Biochemist: A tryptophan sits in a loop of this site on an Activator of Hsp90 ATPase homologue 1/2-like C-terminal domain-containing protein from Flavobacteriales.

The target is: MESFEIQFTFIAPASTVFENYLDSEKHSMMTGGEAEISPNQGEGFTAWDGYIEGVNIEIVSGEYIKQEWRTSEFSSTDEDSVLELIFRSDEKGNCLLTLKHSNIPDGQGENYKKGWYDHYFHPMEAFYNSNG

The starting minibinder is: SEEVKEALKEAKEEAKELIKEMKENGIAALAVNAILETEKGEKLIIGIPIYVEDGKIVLWMNIIYKKPDYKFSVNKKVSEEQFEKLMDEVIEEL

Predicted complex (target, then binder):
């Protein structure tokens, strides 16, 4: 199993970045793939037109998201991976997002890391620069 | 519908204006974003991040259009030159 931890800073309040990540329309608009997600602990979600799916395991409002997370590239015997998002305010009042992704099937980690930058961090950066 | 086409046309023009602003002010990333729901049950989501890759403007066109029993989407990375043509094709399609 593989894991990684990456960070990105958005020009927006941490609470805003948190709320928009768990909002189906904002998540869809920022990433370009349809998402169905809620802020409710225990509920399932989908993202990127159903390529990504999982369950909200732990939600601390404005601060933390933990999810079981998988894609259609996981085998039927693979356990769900674990995604953790930590939202902190930096000294400028911007959002420092820490993303920890663990229990990833062997050979898939680099693709997901690149995907987080290409499909999430950079599009979200562009979104907040225009709307932050 | 005409509402959907007009929203797409507005997004196209906004993207051109943002590109100009980015070039003039040295801005590395901006985006065009819009959501429209019509009374006829159409839903349009537009997300077009614009950024600089290797000194060139790149756009990631993300358009989701839905109505009962129909869905159309585009998720495509394009150059500045390609953007206008592809957007015009989307407008014609919808």
């Amino acid at each position: 199993m593989e894991s990684f931890e990456i960070q990105f800073t958005f020009i927006a309040p941490a609470s805003t970045v948190f709320e928009n990540y768990l909002d189906s329309e904002k998540h869809s608009m920022m990433t370009g793939g349809e998402a169905e997600i809620s802020p409710n602990q225990g509920e399932g979600f989908t993202a990127w037109d159903g390529y990504i799916e999982g369950v909200n395991i732990e939600i601390v409002s404005g601060e933390y998201i933990k999810q079981e997370w998988r894609t259609s590239e996981f085998s039927s015997t693979d356990e769900d991976s674990v995604l953790e998002l930590i939202f902190r305010s930096d000294e400028k009042g911007n959002c420092l997002l820490t993303l920890k992704h663990s229990n990833i099937p062997d050979g898939q980690g680099e693709n997901y890391k690149k995907g987080w930058y290409d499909h999430y961090f950079h599009p979200m950066e562009a979104f907040y620069n225009s709307n932050g | 519908s005409e509402e959907v086409k007009e929203a797409l046309k507005e997004a196209k023009e906004e993207a051109k204006e943002l590109i100009k602003e980015m070039k003039e002010n040295g801005i590395a990333a901006l985006a065009v974003n819009a959501i429209l729901e019509t009374e006829k049950g159409e839903k349009l989501i537009i997300g077009i991040p614009i950024y600089v890759e290797d000194g060139k403007i790149v756009l990631w066109m993300n358009i989701i259009y839905k109505k009962p029993d129909y869905k159309f989407s585009v998720n495509k990375k394009v150059s500045e030159e390609q953007f206008e043509k592809l957007m015009d094709e989307v407008i014609e399609e919808l």

Structural biologist: That is the target's Trp48. All structures and outcomes here are computed, with none checked by experiment. Mutated residues are the binder's, and their contact partners are the target's. Each step is compared with the reference, the best design so far.

Biochemist: Ala29, on the binder's first strand, touches Ala126 and hydrogen-bonds through its backbone to Asn129. With Ala29→His, is predicted binding stronger or weaker?

Structural biologist: Weaker. Histidine keeps both contacts, so they don't explain the loss.

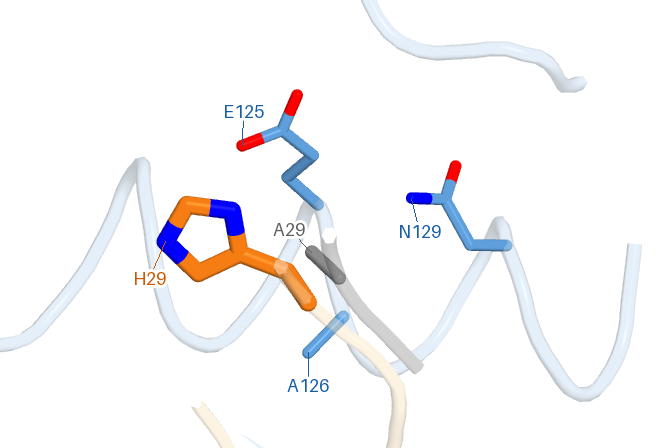
Ala29→His near Glu125, Ala126 and Asn129, with the old side chain gray, the new orange and target residues blue. Each close-up shows one of several predicted models, with close polar atoms joined by dashes; only those that persist from model to model count as bonds in the text.

Biochemist: Ile35 rests on Glu25 and Met29, and Ile45 on Ser28 and Met29. Is predicted binding impaired by Ile35→His with Ile45→Met?

Structural biologist: Yes, and no reliable pose emerges. Disturbing the hydrophobic cover over Met29 may be responsible, but neither mutation is isolated.

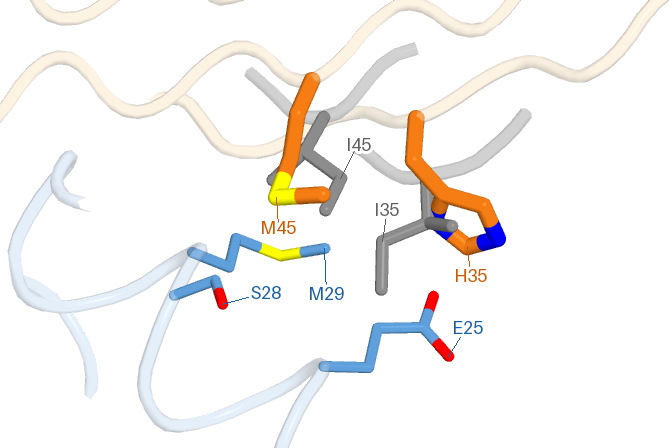
Ile35→His and Ile45→Met near Glu25, Ser28 and Met29.

Biochemist: Lys66, on strand three, forms a salt bridge with Glu34. What happens with Lys66→Pro?

Structural biologist: Predicted binding is roughly unchanged. Proline makes no lasting contact, while the binder's Asn33 gains a hydrogen bond to Met29's backbone. The bridge seems dispensable.

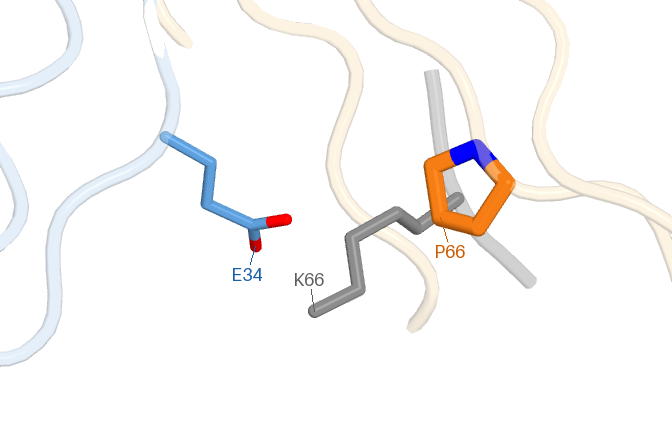
Lys66→Pro near Glu34.

Biochemist: Asn62 lies against Gly32. Could Asn62→His cost the binder some grip?

Structural biologist: No, the modelled grip stays as before. Histidine hydrogen-bonds to Gly32's backbone, but the binder's Ile64 leaves Gly33, perhaps offsetting that.

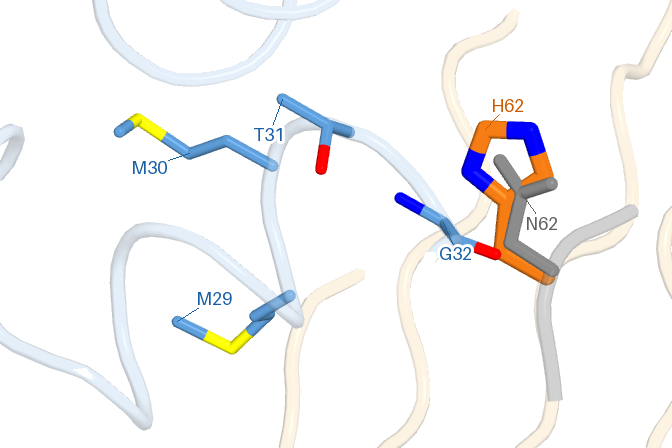
Asn62→His near Thr31 and Gly32.

Biochemist: Asn33 nestles against Met29 and Phe127. What is the predicted effect of Asn33→Phe?

Structural biologist: Decline. The pose becomes uncertain. Despite its hydrophobic neighbors, this spot may favor a small polar side chain.

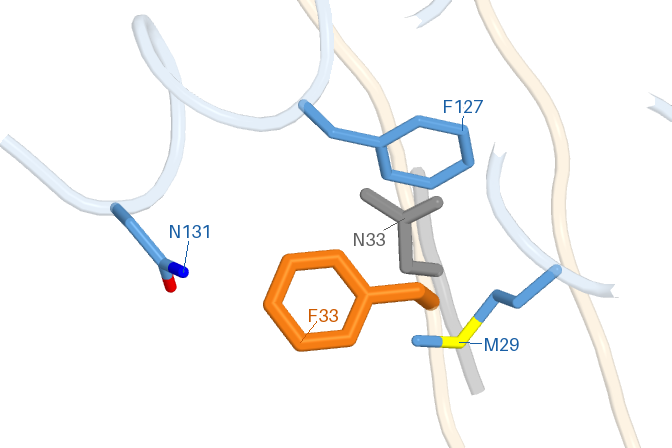
Asn33→Phe near Met29, Phe127 and Asn131.

Biochemist: Ile45, on strand two, touches Ser28 and Met29. Is Ile45→Val expected to bind more strongly or more weakly?

Structural biologist: More weakly. Valine keeps Met29 but loses Ser28, probably because it is one carbon shorter.

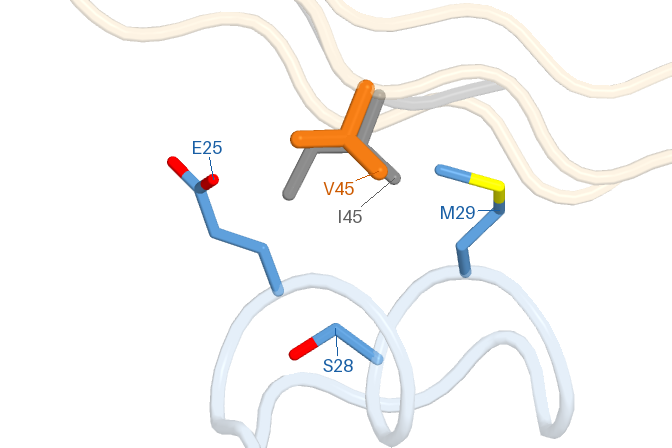
Ile45→Val near Ser28 and Met29.

Biochemist: Tyr51, on the same strand, has no consistent partner. Is binding impaired by Tyr51→Leu?

Structural biologist: Not at all; predicted binding is greatly enhanced. Leucine settles against His122, where its flexible, nonpolar side chain presumably fits better than a rigid ring. This becomes the reference.

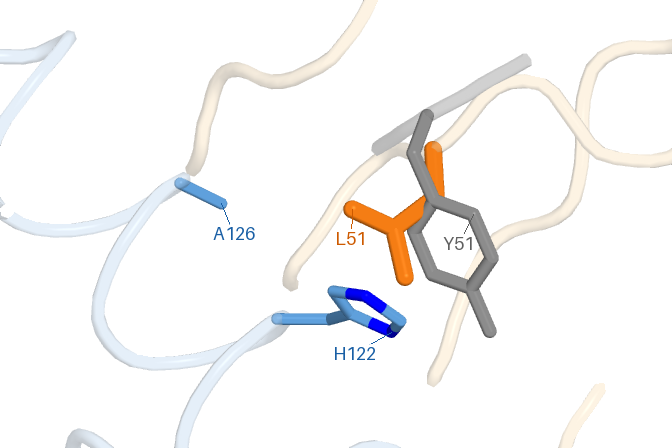
Tyr51→Leu near His122 and Ala126.

Biochemist: Asn75, on strand four, only grazes Gly32 and Trp48. What happens with Asn75→Lys?

Structural biologist: Little, by prediction. Lysine forms a salt bridge with Asp49, but exposed charge pairs often gain little over contact with water. The reference stands.

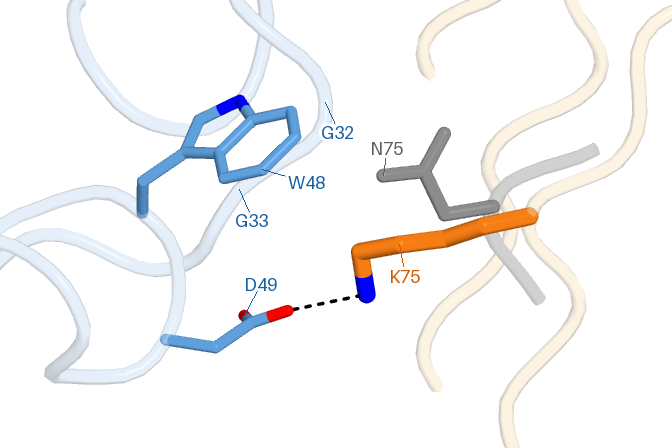
Asn75→Lys near Trp48 and Asp49.

Biochemist: Lys43 leans on Glu25 and pairs with its charge, while Asn75 skims Gly32 and Trp48. Could Lys43→Met with Asn75→Asp cost some grip?

Structural biologist: Yes, the predicted grip loosens. Methionine hardly reaches Glu25, and aspartate meets Trp48. The lost bridge or a new negative charge near Asp49 could be responsible.

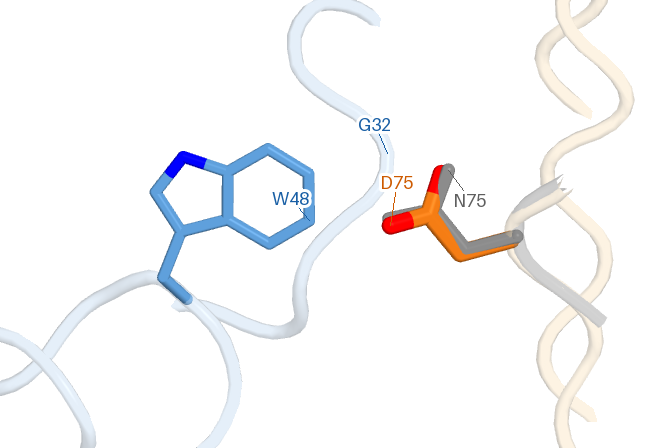
Asn75→Asp near Gly32 and Trp48.

Biochemist: Leu30 touches Asn129. Ala31 sits on Ala126, with backbone hydrogen bonds to it and Ser130. How would you sum up Leu30→Ala with Ala31→Gly?

Structural biologist: A steep predicted decline. The hydrogen bonds survive, but both positions lose packing against this target helix, suggesting that the backbone alone isn't enough.

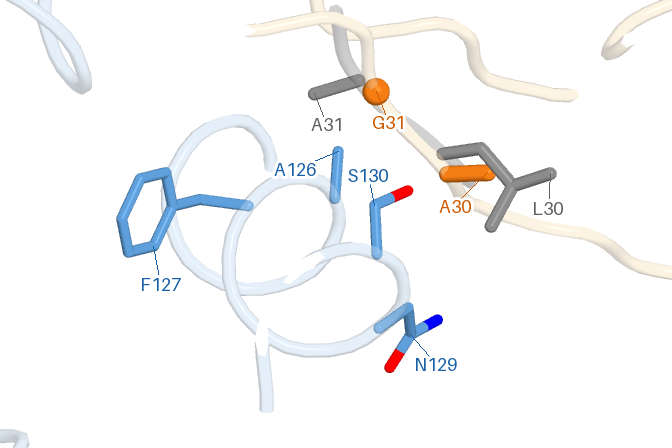
Leu30→Ala and Ala31→Gly near Ala126, Asn129 and Ser130.

Biochemist: Take Ala31→Leu alone, at that contact with Ala126 and Ser130. Stronger or weaker?

Structural biologist: Much weaker in the prediction, with no dependable pose. Where the backbone approaches the helix so closely, there is probably no room for leucine.

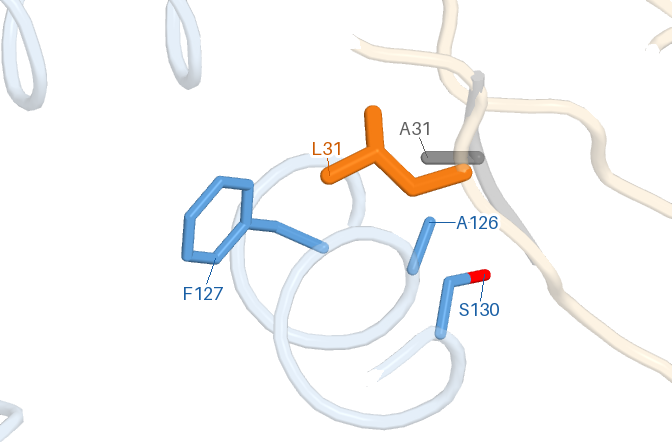
Ala31→Leu laid onto the earlier design's pose, near Ala126, Phe127 and Ser130.

Biochemist: Leu30 contacts Asn129, and Asn33 contacts Met29 and Phe127. Is predicted binding impaired by Leu30→Trp with Asn33→Ile?

Structural biologist: Yes, severely, and the binder's placement is uncertain. Either mutation could crowd the interface, and isoleucine also removes a polar group.

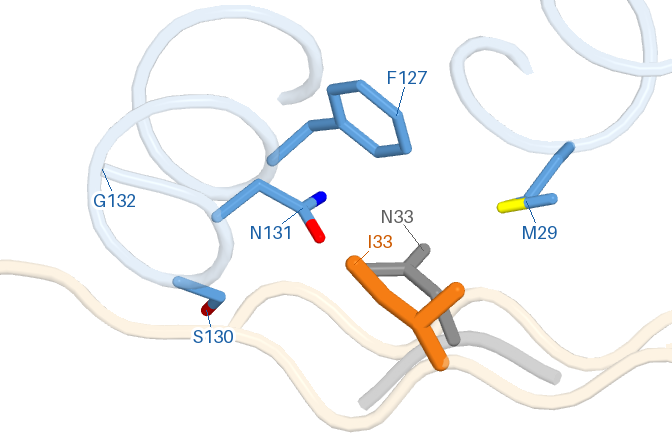
Asn33→Ile near Met29, Phe127 and Asn131.

Biochemist: Ala29 now touches Glu125 as well as Ala126, and still bonds to Asn129. What happens with Ala29→Val?

Structural biologist: Predicted binding gets much weaker. The contacts persist and offer no explanation, but together with histidine, this suggests the position prefers a small side chain.

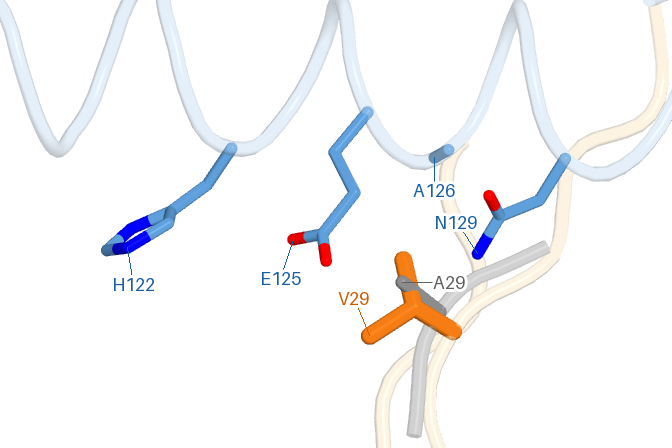
Ala29→Val near Glu125, Ala126 and Asn129.

Biochemist: Ile45 currently rests on Met29 alone. Could Ile45→Thr cost some grip?

Structural biologist: Yes, the computed grip loosens. Threonine holds no stable contact. Like valine it is shorter, and its hydroxyl is probably a poor match for methionine.

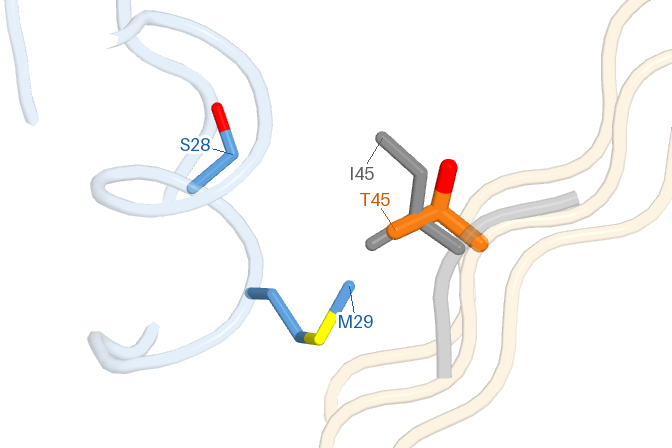
Ile45→Thr near Ser28 and Met29.

Biochemist: Leu30 lies against Asn129. What is the short verdict on Leu30→Asp?

Structural biologist: A large predicted decline. Aspartate just brushes Ser130, and the binder's Ala31 loses both backbone hydrogen bonds. Leucine's nonpolar bulk may hold this strand in place.

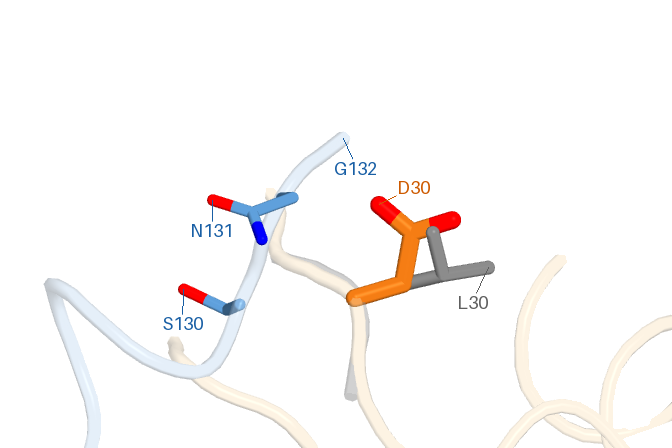
Leu30→Asp near Ser130 and Asn131, with the old binder laid onto the new pose.

Biochemist: Ile64, on strand three, touches only Glu34. With Ile64→Leu, is predicted binding stronger or weaker?

Structural biologist: Stronger. Leucine adds Ser28, Gly32 and Gly33, although the binder's Ala29 loses its bond to Asn129. Branching farther from the backbone probably suits this glycine-rich loop. This is the new reference.

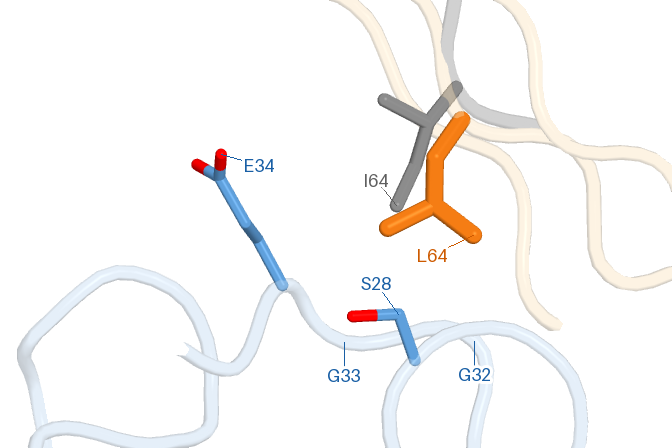
Ile64→Leu near Ser28, Gly32, Gly33 and Glu34.

Biochemist: Now Ile45 touches Glu25 and Met29, while Asn75 contacts Trp48 and Gly32, hydrogen-bonding to the glycine's backbone. Is binding impaired by Ile45→Leu with Asn75→Lys?

Structural biologist: Yes, by prediction. The pose moves, leucine loses steady contact, and lysine pairs with Asp49. The lysine was neutral earlier, so leucine's shape is the likelier cause, though it isn't isolated.

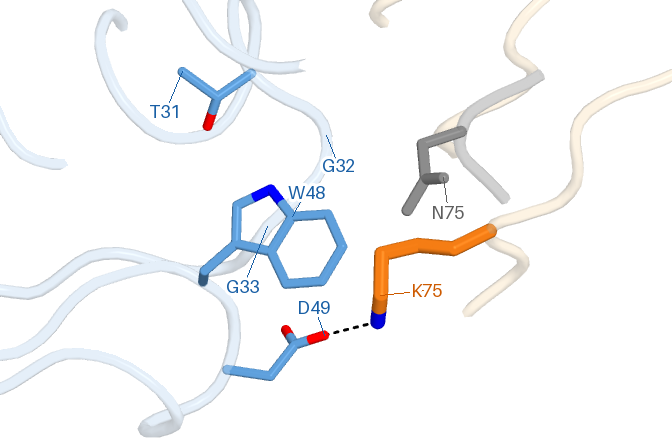
Asn75→Lys near Gly32, Trp48 and Asp49.

Biochemist: Pro49, on strand two, touches Ala126, and Asn75 still meets Gly32 and Trp48. What happens with Pro49→Tyr and Asn75→Lys?

Structural biologist: Predicted binding improves, and the binder repositions. Tyrosine hydrogen-bonds to the backbones of Met29 and Gly32, and contacts Met30, Thr31, Gly32, Pro123 and Ala126. Lysine lies on Trp48 and pairs with Asp49. The ring plausibly fills space that proline left open, but the credit belongs to the pair. Both enter the reference.

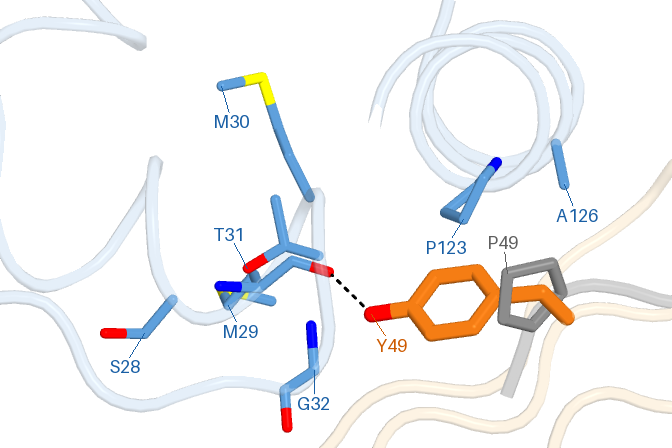
Pro49→Tyr near Met29, Gly32, Pro123 and Ala126, with the old binder laid onto the new pose.

Biochemist: Leu51 sits on His122, and Lys75 engages Trp48 and Asp49. Could Leu51→Val with Lys75→Met cost some grip?

Structural biologist: Yes, the predicted grip loosens greatly, and the pose changes. Valine loses His122, probably for lack of reach. Methionine touches Gly32 and Trp48 but cannot form the salt bridge. Either loss could matter.

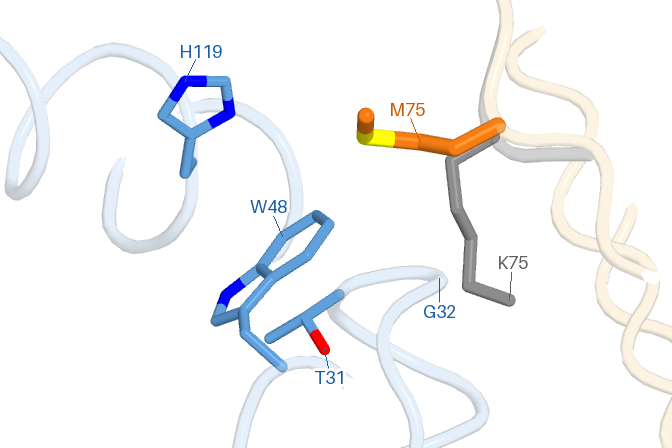
Lys75→Met near Gly32 and Trp48, with the old binder laid onto the new pose.

Biochemist: Which design is best overall?

Structural biologist: The one carrying Tyr51→Leu, Ile64→Leu, Pro49→Tyr and Asn75→Lys. It is predicted to bind far better than the start, with a confidently modelled interface.

Its sequence is: SEEVKEALKEAKEEAKELIKEMKENGIAALAVNAILETEKGEKLIIGIYILVEDGKIVLWMNILYKKPDYKFSVKKKVSEEQFEKLMDEVIEEL

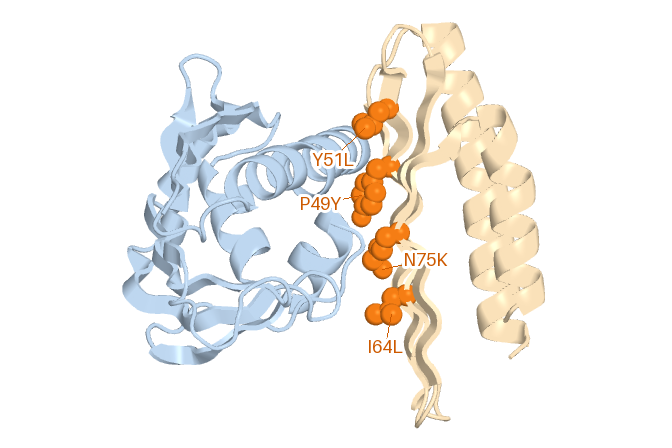
The final complex, with the target pale blue, the binder pale orange and side chains that differ from the start as orange spheres.

Biochemist: What does this target want from a binder?

Structural biologist: The predictions favor a close fit along the target helix bearing Ala126, Asn129 and Ser130: alanines at binder positions 29 and 31, with leucine between them. Around the target's Met29, they favor keeping the binder's Asn33 and Ile35. They also favor isoleucine at 45, which ends up against Glu34.

The modelled gains come from leucine at 51 against His122, leucine at 64 along the Gly32–Glu34 loop, and tyrosine at 49 reaching the target's backbone, together with lysine at 75 by Trp48 and Asp49.

They argue against larger side chains at binder positions 29, 31 and 33, aspartate at 30, and shorter residues at 45. Gaining or losing an exposed salt bridge can make little difference, so well-fitted packing appears to matter more.